# Antibody Fv replacements against FabZ

The target was 3-hydroxyacyl-[acyl-carrier-protein] dehydratase FabZ from Gammaproteobacteria.

Target sequence: MIEHTEILPILPQRYPFLLVDRVLEVVPGEYCVAVKNITANEPQFTGHFPGNPIFPGMMLLEAMAQTAGVLAVKTRSEGLRERTAAVFVGVDNVRFRRPAIPGDQIIMRAELVTTKRNIWKFRCEAKIDGVLAAEAEILLTEKNL

Starting Fv, with each chain numbered sequentially: VH: QVQLVQSGAELKKPGSSVKVSCKASGYSFAFYSMNWVKQAPGQGLEWIGRIYPNNGNTHYNQDFKDKATLTVDKSTNTAYMELSSLRSEDTAVYYCARNEVLALQDWGQGTLVTVSS VL: DIQMTQSPSTLSASVGDRVTITCKASENIYIRVSWYQQKPGKAPKLLIYGASTLQTGVPSRFSGSGSGTDFTLTISSLQPDDFATYYCGQSEPNRLTFGQGTKVEVK

Structure prediction before any mutation:
């Protein structure tokens, strides 16, 4: 298990764009399971949508990608390299099946499909109360910043 | 619909080996670990190990690392567990079980292995 | 290894009773606990994962709670189908361990 403060050296994202609260399981070369808790005081809810807070689907996709990023770092065994970030190359087969709202706990699973050089392909799912809320195939690459 | 169908019961002599199969359907076999669990008569559940079919990585309970060997055949969506050097204490029901998220969501029906002289 | 200690080992109850089973982990596992039901001659069936998440198809009379080291499975109103043995398990992927089981039997 990886507590939030232990995620800081693994992922380069910071508030308000760091969307992984904890890592529950990570097995190098295989999969990662992580948690995002949705709270009423998150800044995106001022605009998405006024008076009707719904966690943006694109941010749910980003949370799944950050879960995949943890898996990538743990798989290459070197940890987060200075000035390196995982960025999207592409996404395929994206579905949003259930909205996420304040009070929900999102359980995300990212699994490694393949890697070629510095391009990583993942299958990702997000569940709320055991029900599939989102799924995607996500391609990431590492970039020097 | 996830299904795990195991091979039938086995009656074995001490010192022999046995290979139990677990045929999976209804999900992407490569991307979820397959686990094996032992339940001796009247006893609780004991985890043996797991295999990730995509790359064949295995992890074993230390108590079983010299007893069990886990393999997969991705072309047939089948997981295997081989038990070697069978002894009477290896008599048990053996389950395969799929790890989907944080738990063993799907279980095979179990395979009784009986070791008697 | 993470040890999971269940109590009680045996519990006598009547239909309609509120049943509580506890499980204690030897170290902090946050919410990485699962609960299984097993009837004689049958495979275990997952009831709850992530401490409190109900598995699809499991009746709402089952609930789970806890975080850290102390976890509880509750059956709010015991039904005839609920007489079985219950196991907790922790989900560390390379070191899965189970509690010793709790038999819930007719009073």
């Amino acid at each position: 298990m990886i507590e939030h403060t232990e995620i800081l050296p693994i992922l380069p994202q910071r508030y308000p764009f760091l969307l992984v609260d904890r890592v529950l399981e990570v097995v190098p070369g295989e999969y990662c399971v992580a948690v995002k808790n949705i709270t009423a005081n998150e800044p995106q809810f001022t605009g998405h949508f006024p008076g009707n807070p719904i966690f943006p689907g694109m941010m749910l996709l980003e949370a799944m990608a950050q879960t995949a990023g943890v898996l990538a770092v743990k798989t290459r065994s070197e940890g987060l390299r200075e000035r390196t970030a995982a960025v999207f190359v592409g996404v395929d087969n994206v579905r949003f099946r259930r909205p996420a709202i304040p009070g929900d706990q999102i359980i995300m699973r990212a699994e490694l499909v393949t890697t070629k050089r510095n391009i990583w392909k993942f299958r990702c799912e997000a569940k709320i109360d055991g029900v599939l809320a989102a799924e995607a195939e996500i391609l990431l690459t590492e970039k020097n910043l | 619909q996830v299904q795990l169908v195991q091979s039938g019961a086995e009656l074995k002599k001490p010192g022999s080996s046995v290979k139990v199969s677990c045929k999976a359907s209804g999900y992407s076999f490569a991307f979820y670990s397959m686990n094996w669990v032992k339940q001796a008569p009247g006893q609780g559940l004991e985890w043996i190990g797991r295999i990730y079919p995509n790359n064949g990585n295995t992890h074993y309970n230390q108590d079983f690392k010299d007893k069990a060997t886990l393999t997969v055949d991705k072309s047939t969506n089948t997981a295997y567990m081989e038990l070697s050097s069978l002894r009477s204490e290896d008599t048990a029901v053996y389950y395969c079980a799929r790890n989907e998220v944080l738990a063993l969501q799907d279980w095979g029906q179990g395979t009784l292995v009986t070791v008697s002289s | 290894d993470i040890q999971m200690t269940q109590s009680p080992s045996t519990l006598s109850a009547s239909v309609g009773d509120r049943v509580t089973i506890t499980c204690k982990a030897s170290e902090n596992i946050y919410i990485r606990v699962s609960w299984y039901q097993q009837k004689p001659g049958k495979a275990p069936k997952l009831l709850i994962y992530g401490a409190s998440t109900l598995q699809t198809g499991v009746p709402s009379r089952f609930s789970g709670s806890g975080s850290g080291t102390d976890f509880t499975l509750t059956i709010s109103s015991l039904q005839p189908d609920d007489f079985a043995t219950y196991y907790c398990g922790q989900s560390e992927p390379n070191r899965l361990t189970f509690g010793q089981g709790t038999k819930v039997e007719v009073k």

All structures and effects on binding described here were computed, and none was measured.

## Trial 1: heavy p.Asn57Arg

Heavy Asn57, in CDR-H2, grazed target Pro28 and Glu30. With arginine there, the design ranked worse than its parent, the starting Fv. It could not be placed reliably on the target, so why a positive charge near Glu30 did not help remained unclear.

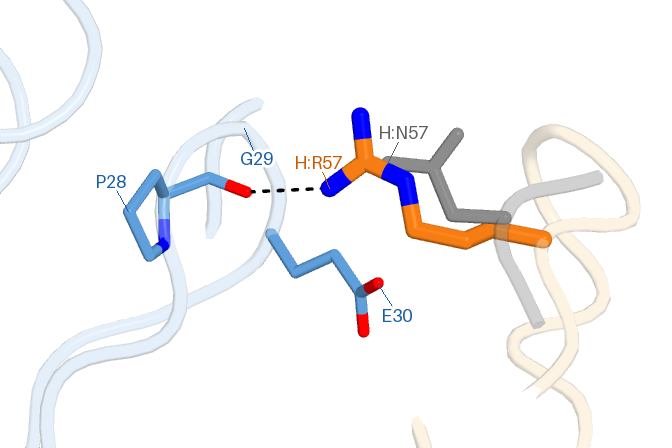
Heavy p.Asn57Arg beside target Pro28, Gly29 and Glu30, with the old side chain gray, the new one orange and target residues blue. Here and below, any dashes link polar atoms that lie close in one sampled model; a bond that most other predictions lack is treated as absent in the text.

## Trial 2: light p.Tyr30Phe

Light Tyr30, in CDR-L1, rested against target Met1, Arg22 and Leu24. Removing its hydroxyl was predicted to diminish binding, and the parent stayed. No dependable arrangement emerged, though the result hinted that this position preferred a polar tip.

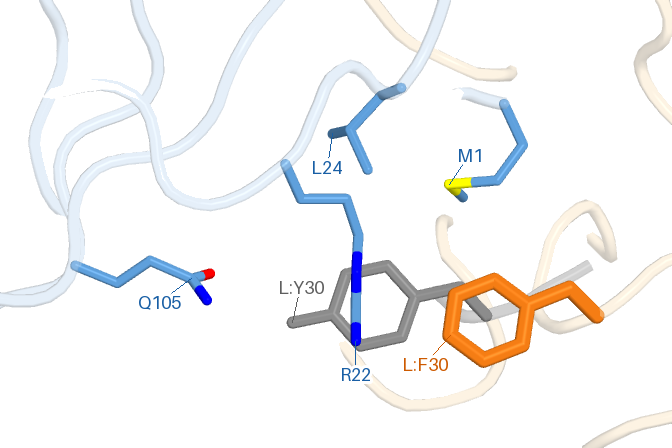
Light p.Tyr30Phe with target Met1, Arg22, Leu24 and Gln105.

## Trial 3: heavy p.Arg50Leu + p.Glu100Arg

Heavy Arg50, in CDR-H2, formed a salt bridge with target Glu30. Heavy Glu100, in CDR-H3, made a backbone hydrogen bond to target Arg109 and paired with Lys127, but lay near the like-charged Glu125.

The variant scored below the parent and was dropped. Its position on the target was uncertain. Giving up the salt bridges may have outweighed any relief of repulsion, but neither replacement could be blamed individually.

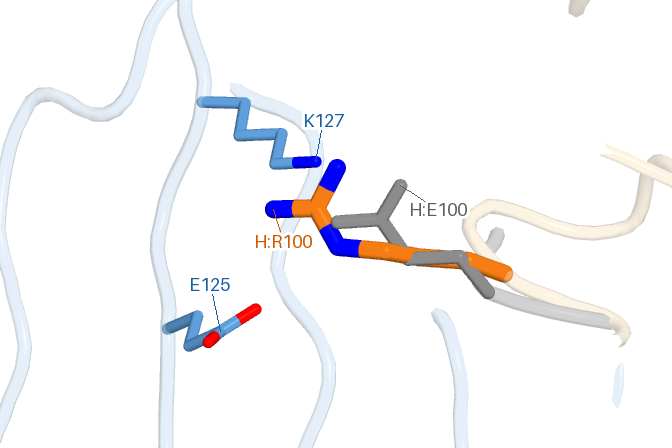
Heavy p.Glu100Arg laid onto the parent's pose, with target Glu125 and Lys127.

## Trial 4: light p.Tyr49Lys + p.Thr56Asp

Light Tyr49, a framework residue, brushed target Lys127 and Gly130, while light Thr56, in CDR-L2, just reached Gly130. Together the replacements were computed to be unfavorable and were not kept. The model gave no trustworthy complex. A lysine near target Lys127 might have been repelled, but such faint original contacts explained little.

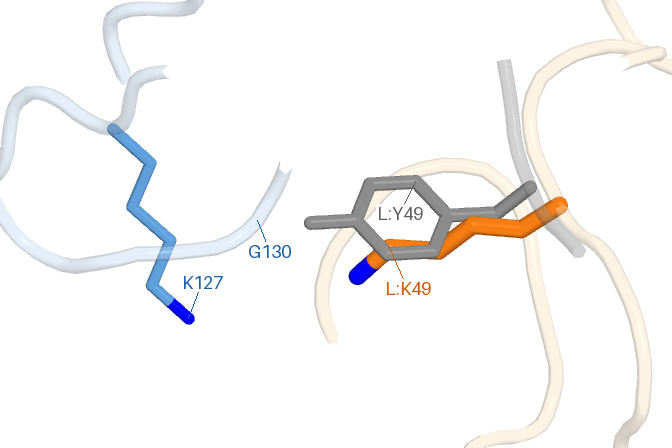
Light p.Tyr49Lys with target Lys127 and Gly130.

## Trial 5: light p.Ser91Gly

Light Ser91, in CDR-L3, hydrogen-bonded to target Glu25. The glycine variant ranked better and became the parent. Gly91 made only glancing contact with Glu25, so the contacts did not account for the gain. Extra room or loop flexibility was a possible cause.

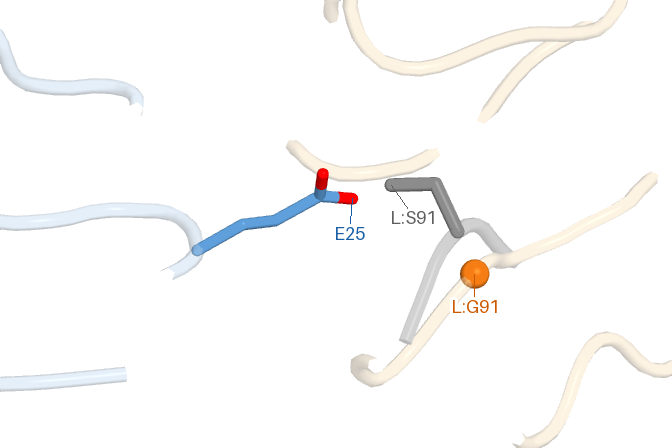
Light p.Ser91Gly with target Glu25.

## Trial 6: heavy p.Gly56Asp + light p.Tyr30Lys

Heavy Gly56, in CDR-H2, had no consistent target contact, and light Tyr30 lay against target Met1, Arg22 and Leu24. The pair was predicted to boost binding greatly, and both replacements were carried forward.

Light Lys30 kept the Met1 contact and formed a salt bridge with Glu6 in a target helix, while heavy Asp56 remained unengaged. Elsewhere, heavy Asn57 gained a hydrogen bond to target Glu30, heavy Asn99 one to Tyr31, and heavy Val101 met Leu24. Heavy Glu100 no longer sat close to target Glu125, while light Arg32 and Thr53 lost touch with Leu24 and Asp129, respectively. The new charge pair was a plausible contributor, but neither replacement was tested alone.

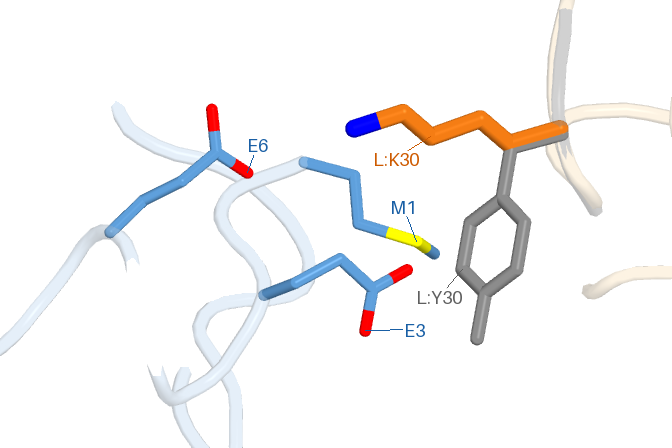
Light p.Tyr30Lys with target Met1, Glu3 and Glu6, the old binder laid onto the new pose.

## Trial 7: heavy p.Tyr32Asp

Heavy Tyr32, in CDR-H1, leaned on target Arg109 and hydrogen-bonded to Glu125. Aspartate was predicted to destabilize the complex severely, so tyrosine stayed. No reliable binding geometry was found. The short acid probably could not replace the ring's surface against Arg109, and may also have repelled Glu125.

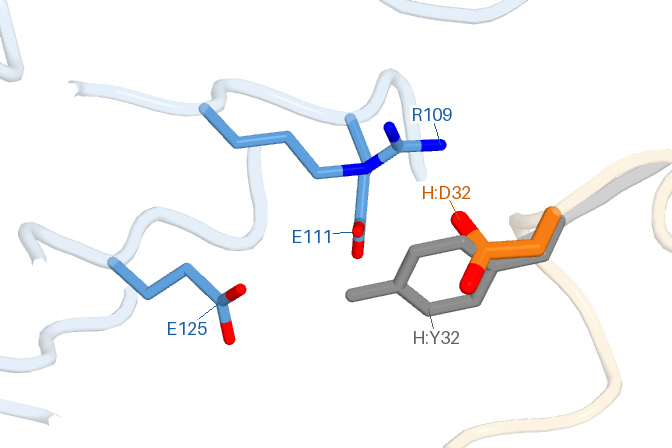
Heavy p.Tyr32Asp laid onto the parent's pose, with target Arg109, Glu111 and Glu125.

## Trial 8: heavy p.Tyr52Phe + p.Asn54Ala

In CDR-H2, heavy Tyr52 hydrogen-bonded to the backbone of target Glu30 and nestled against Glu30 and Tyr31. Heavy Asn54 bonded to the backbone of target Leu112.

This variant scored far below the parent and was set aside. Phe52 retained only its contact with Glu30, and Ala54 had no lasting partner. Stripping the polar groups that read the target backbone was a likely cost, though each replacement's share was unknown.

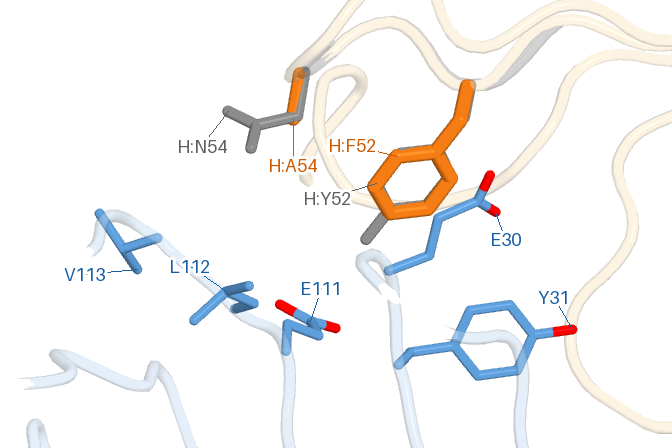
Heavy p.Tyr52Phe + p.Asn54Ala with target Glu30, Tyr31, Glu111, Leu112 and Val113.

## Trial 9: heavy p.Asn99Arg

Heavy Asn99, in CDR-H3, hydrogen-bonded to target Tyr31. Arginine was predicted to stabilize the complex, and this design became the parent.

Arg99 traded that bond for a salt bridge with target Glu25. Heavy Val101 shifted from target Leu24 to Glu25, and heavy Glu100 lost its pairing with Lys127. The benefit probably came from a hydrogen-bond donor long enough to reach the Glu25 carboxylate.

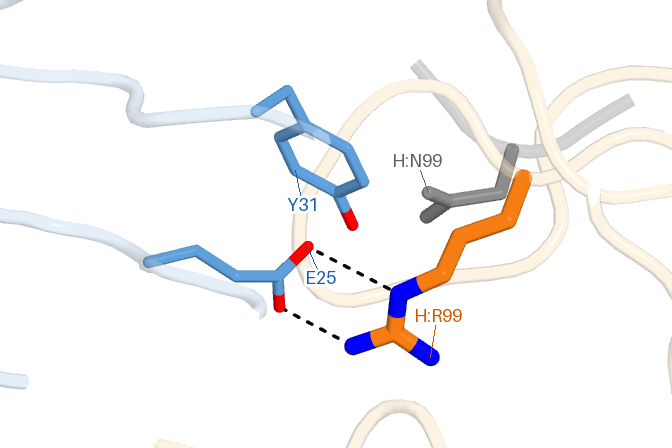
Heavy p.Asn99Arg with target Glu25 and Tyr31.

## Trial 10: heavy p.Tyr52Lys

Heavy Tyr52 still bonded to the target's Glu30 backbone and touched Glu30 and Tyr31. The lysine variant ranked far worse, leaving the parent in place.

Lys52 formed salt bridges with target Glu30 and Glu111, but approached the positive Arg109 and lost both the backbone bond and the Tyr31 contact. Heavy Asn55 also released the backbone of target Gly29, although heavy Glu100 regained Lys127. Charge pairing apparently could not substitute for the tyrosine's fit.

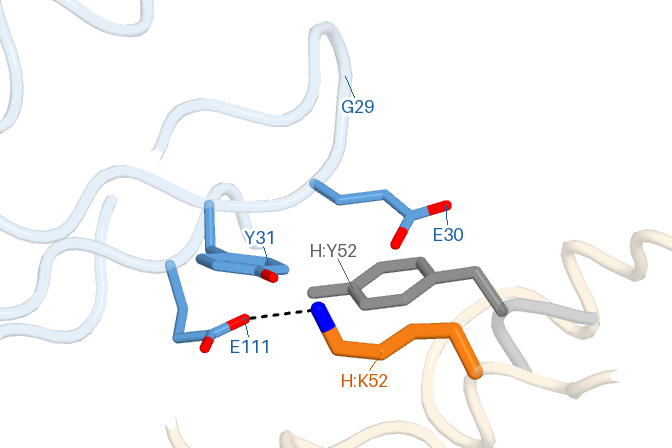
Heavy p.Tyr52Lys with target Gly29, Glu30, Tyr31 and Glu111.

## Trial 11: heavy p.Asn54Ser + p.Arg99Lys

Heavy Asn54 bonded to the target's Leu112 backbone, and heavy Arg99 paired with Glu25. The double replacement ranked about level with the parent, which was retained.

Lys99 preserved the salt bridge, whereas Ser54 only skimmed Leu112. Heavy Asn55 lost its bond to target Gly29, and heavy Glu100 recovered Lys127. Lysine seemed an adequate partner for Glu25 and the Asn54 bond seemed dispensable, although opposing effects could have cancelled.

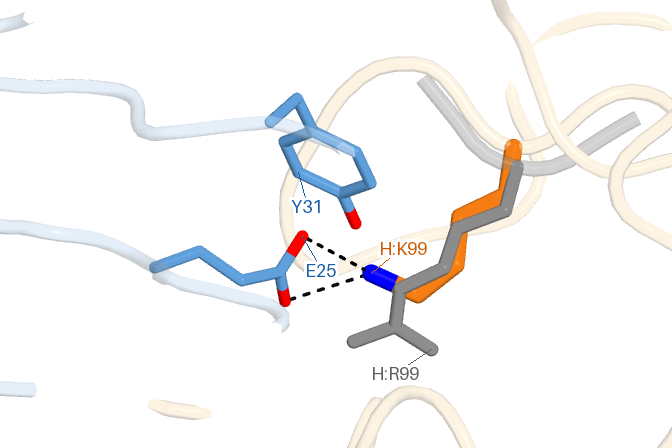
Heavy p.Arg99Lys with target Glu25 and Tyr31.

## Trial 12: heavy p.Tyr52Leu + p.Glu100Arg

Heavy Tyr52 engaged target Glu30 and Tyr31, while heavy Glu100 made only its backbone hydrogen bond to Arg109. The combination was computed to be strongly unfavorable and was discarded. Its placement was too uncertain to read contacts from. Leucine lacked tyrosine's ring and hydroxyl, and arginine may have clashed in charge with target Arg109 or Lys127, but these effects were not separated.

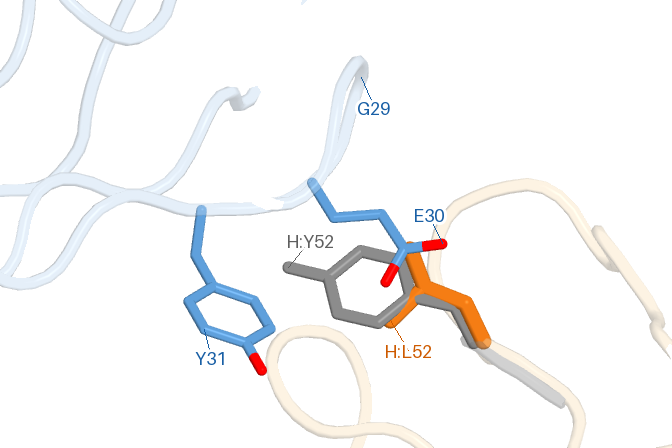
Heavy p.Tyr52Leu laid onto the parent's pose, with target Gly29, Glu30 and Tyr31.

## Trial 13: heavy p.Arg99His

Heavy Arg99 held its salt bridge with target Glu25. Histidine left predicted binding essentially unchanged, and arginine stayed. His99 lay against Glu25 and hydrogen-bonded to both Glu25 and Tyr31, while heavy Leu102 lost contact with target Leu24. This suggested that hydrogen bonding to Glu25 could serve as well as a full charge pair.

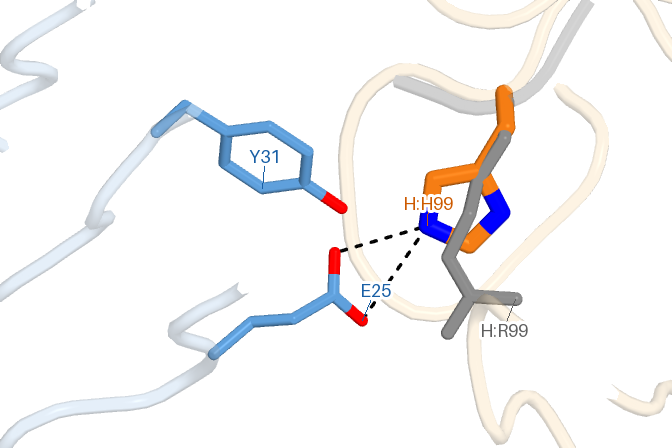
Heavy p.Arg99His with target Glu25 and Tyr31.

## Trial 14: heavy p.Tyr52Arg

The ring of heavy Tyr52 sat against target Glu30 and Tyr31, with a hydrogen bond to the Glu30 backbone. Arginine was predicted to diminish binding sharply and was not adopted.

Arg52 bonded to the backbones of target Gly29, Glu30 and Leu112, touched Glu30 and paired with Glu111, but missed Tyr31. Heavy Tyr32, Arg99 and Glu100 gained polar contacts with target Glu125, Tyr31 and Lys127, respectively. However, heavy Ser28 lost target Arg123, and heavy Asn54 and Asn55 lost their backbone bonds. Arginine seemed to take over its neighbors' partners without reproducing the ring's fit.

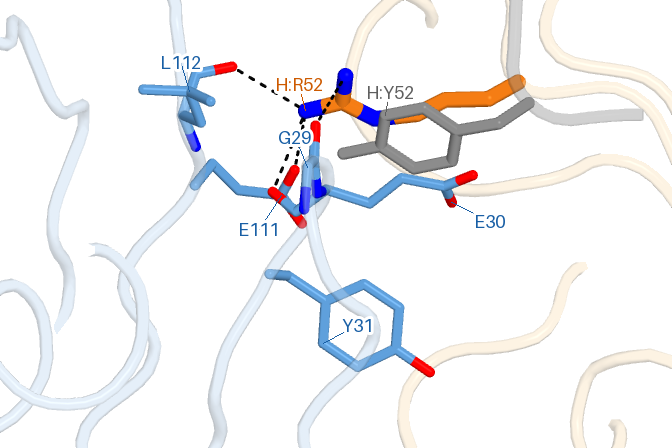
Heavy p.Tyr52Arg with target Gly29, Glu30, Tyr31, Glu111 and Leu112.

## Trial 15: heavy p.Tyr32Gln + p.Arg99Glu

Heavy Tyr32 lay along target Arg109, and heavy Arg99 paired with Glu25. The variant scored far below the parent and went no further. No convincing complex was modelled. Glu99 would have faced a like charge at Glu25, and Gln32 lacked the aromatic surface, so either or both could have been responsible.

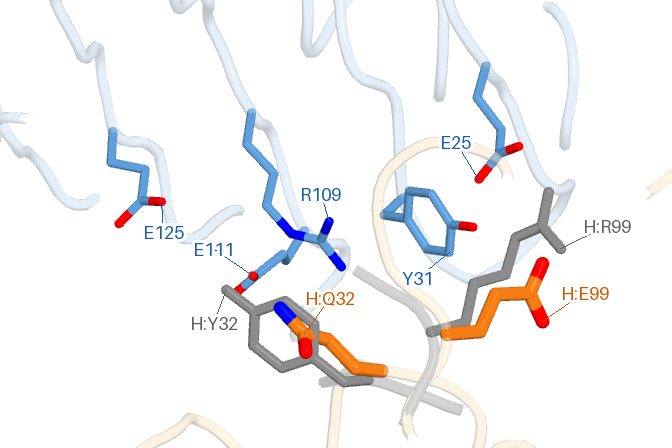
Heavy p.Tyr32Gln + p.Arg99Glu laid onto the parent's pose, with target Glu25, Tyr31, Arg109, Glu111 and Glu125.

## Trial 16: heavy p.Phe31Tyr

Heavy Phe31, in CDR-H1, made a backbone hydrogen bond to target Arg109 and covered Glu111, Val113 and Arg123. Tyrosine was computed to be roughly neutral, so the parent stood. The new residue kept the same contacts, suggesting that the ring did the work and the hydroxyl added little.

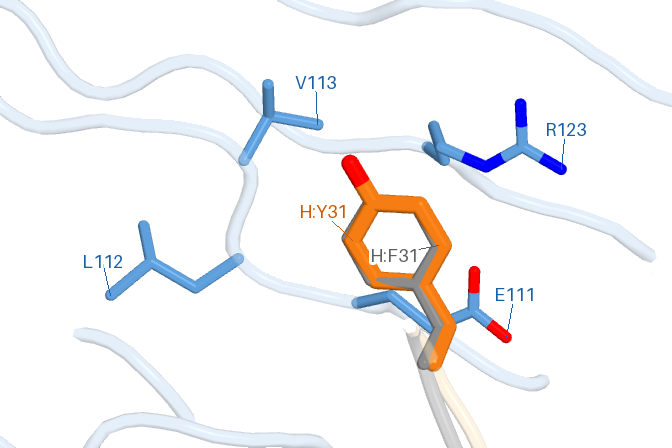
Heavy p.Phe31Tyr with target Glu111, Leu112, Val113 and Arg123.

## The resulting design

The best design came from trial 9 and carried heavy p.Gly56Asp + p.Asn99Arg with light p.Tyr30Lys + p.Ser91Gly. It ranked far better than the starting Fv, and its interface was predicted with confidence.

Final sequence: VH: QVQLVQSGAELKKPGSSVKVSCKASGYSFAFYSMNWVKQAPGQGLEWIGRIYPNNDNTHYNQDFKDKATLTVDKSTNTAYMELSSLRSEDTAVYYCARREVLALQDWGQGTLVTVSS VL: DIQMTQSPSTLSASVGDRVTITCKASENIKIRVSWYQQKPGKAPKLLIYGASTLQTGVPSRFSGSGSGTDFTLTISSLQPDDFATYYCGQGEPNRLTFGQGTKVEVK

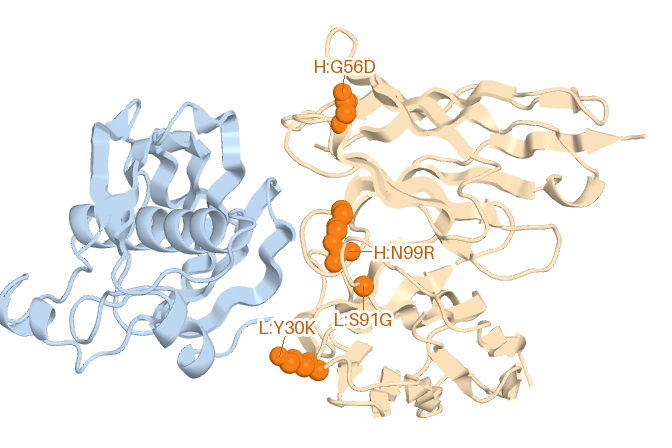
The whole final complex, with the target pale blue, the binder pale orange and side chains that differ from the start as orange spheres.

## What the predictions favored against FabZ

The modelled site lay mostly on target strands, and the predictions favored meeting its acidic residues with positive or hydrogen-bonding side chains. Heavy position 99 suited a donor that reached target Glu25, with arginine, histidine and lysine (tested only in a pair) ranking alike. Light Lys30 paired with target Glu6, though its gain was inseparable from heavy Asp56. Heavy Arg50 and Asn57 engaged target Glu30, and glycine was preferred to serine at light 91.

Heavy-chain aromatics appeared to anchor the interface: Tyr52 at target Glu30 and Tyr31, Tyr32 against Arg109, and either phenylalanine or tyrosine at position 31 over Glu111, Val113 and Arg123. Heavy Val101 and Leu102 and light Ile31 and Pro93 supplied nonpolar contact around target Met1, Leu24, Glu25, Val27 and Val33, but were never varied.

The predictions argued most strongly against replacing heavy Tyr52 or Tyr32, since every variant that did so ranked far worse, even when it gained salt bridges. They also disfavored heavy Arg57 and light Phe30. Heavy Leu50, Glu99 and Arg100 and light Lys49 and Asp56 appeared only in poorer-ranking pairs, so the case against each was weaker. Added charge was favored where it reached a target acid while leaving the heavy-chain aromatic contacts intact.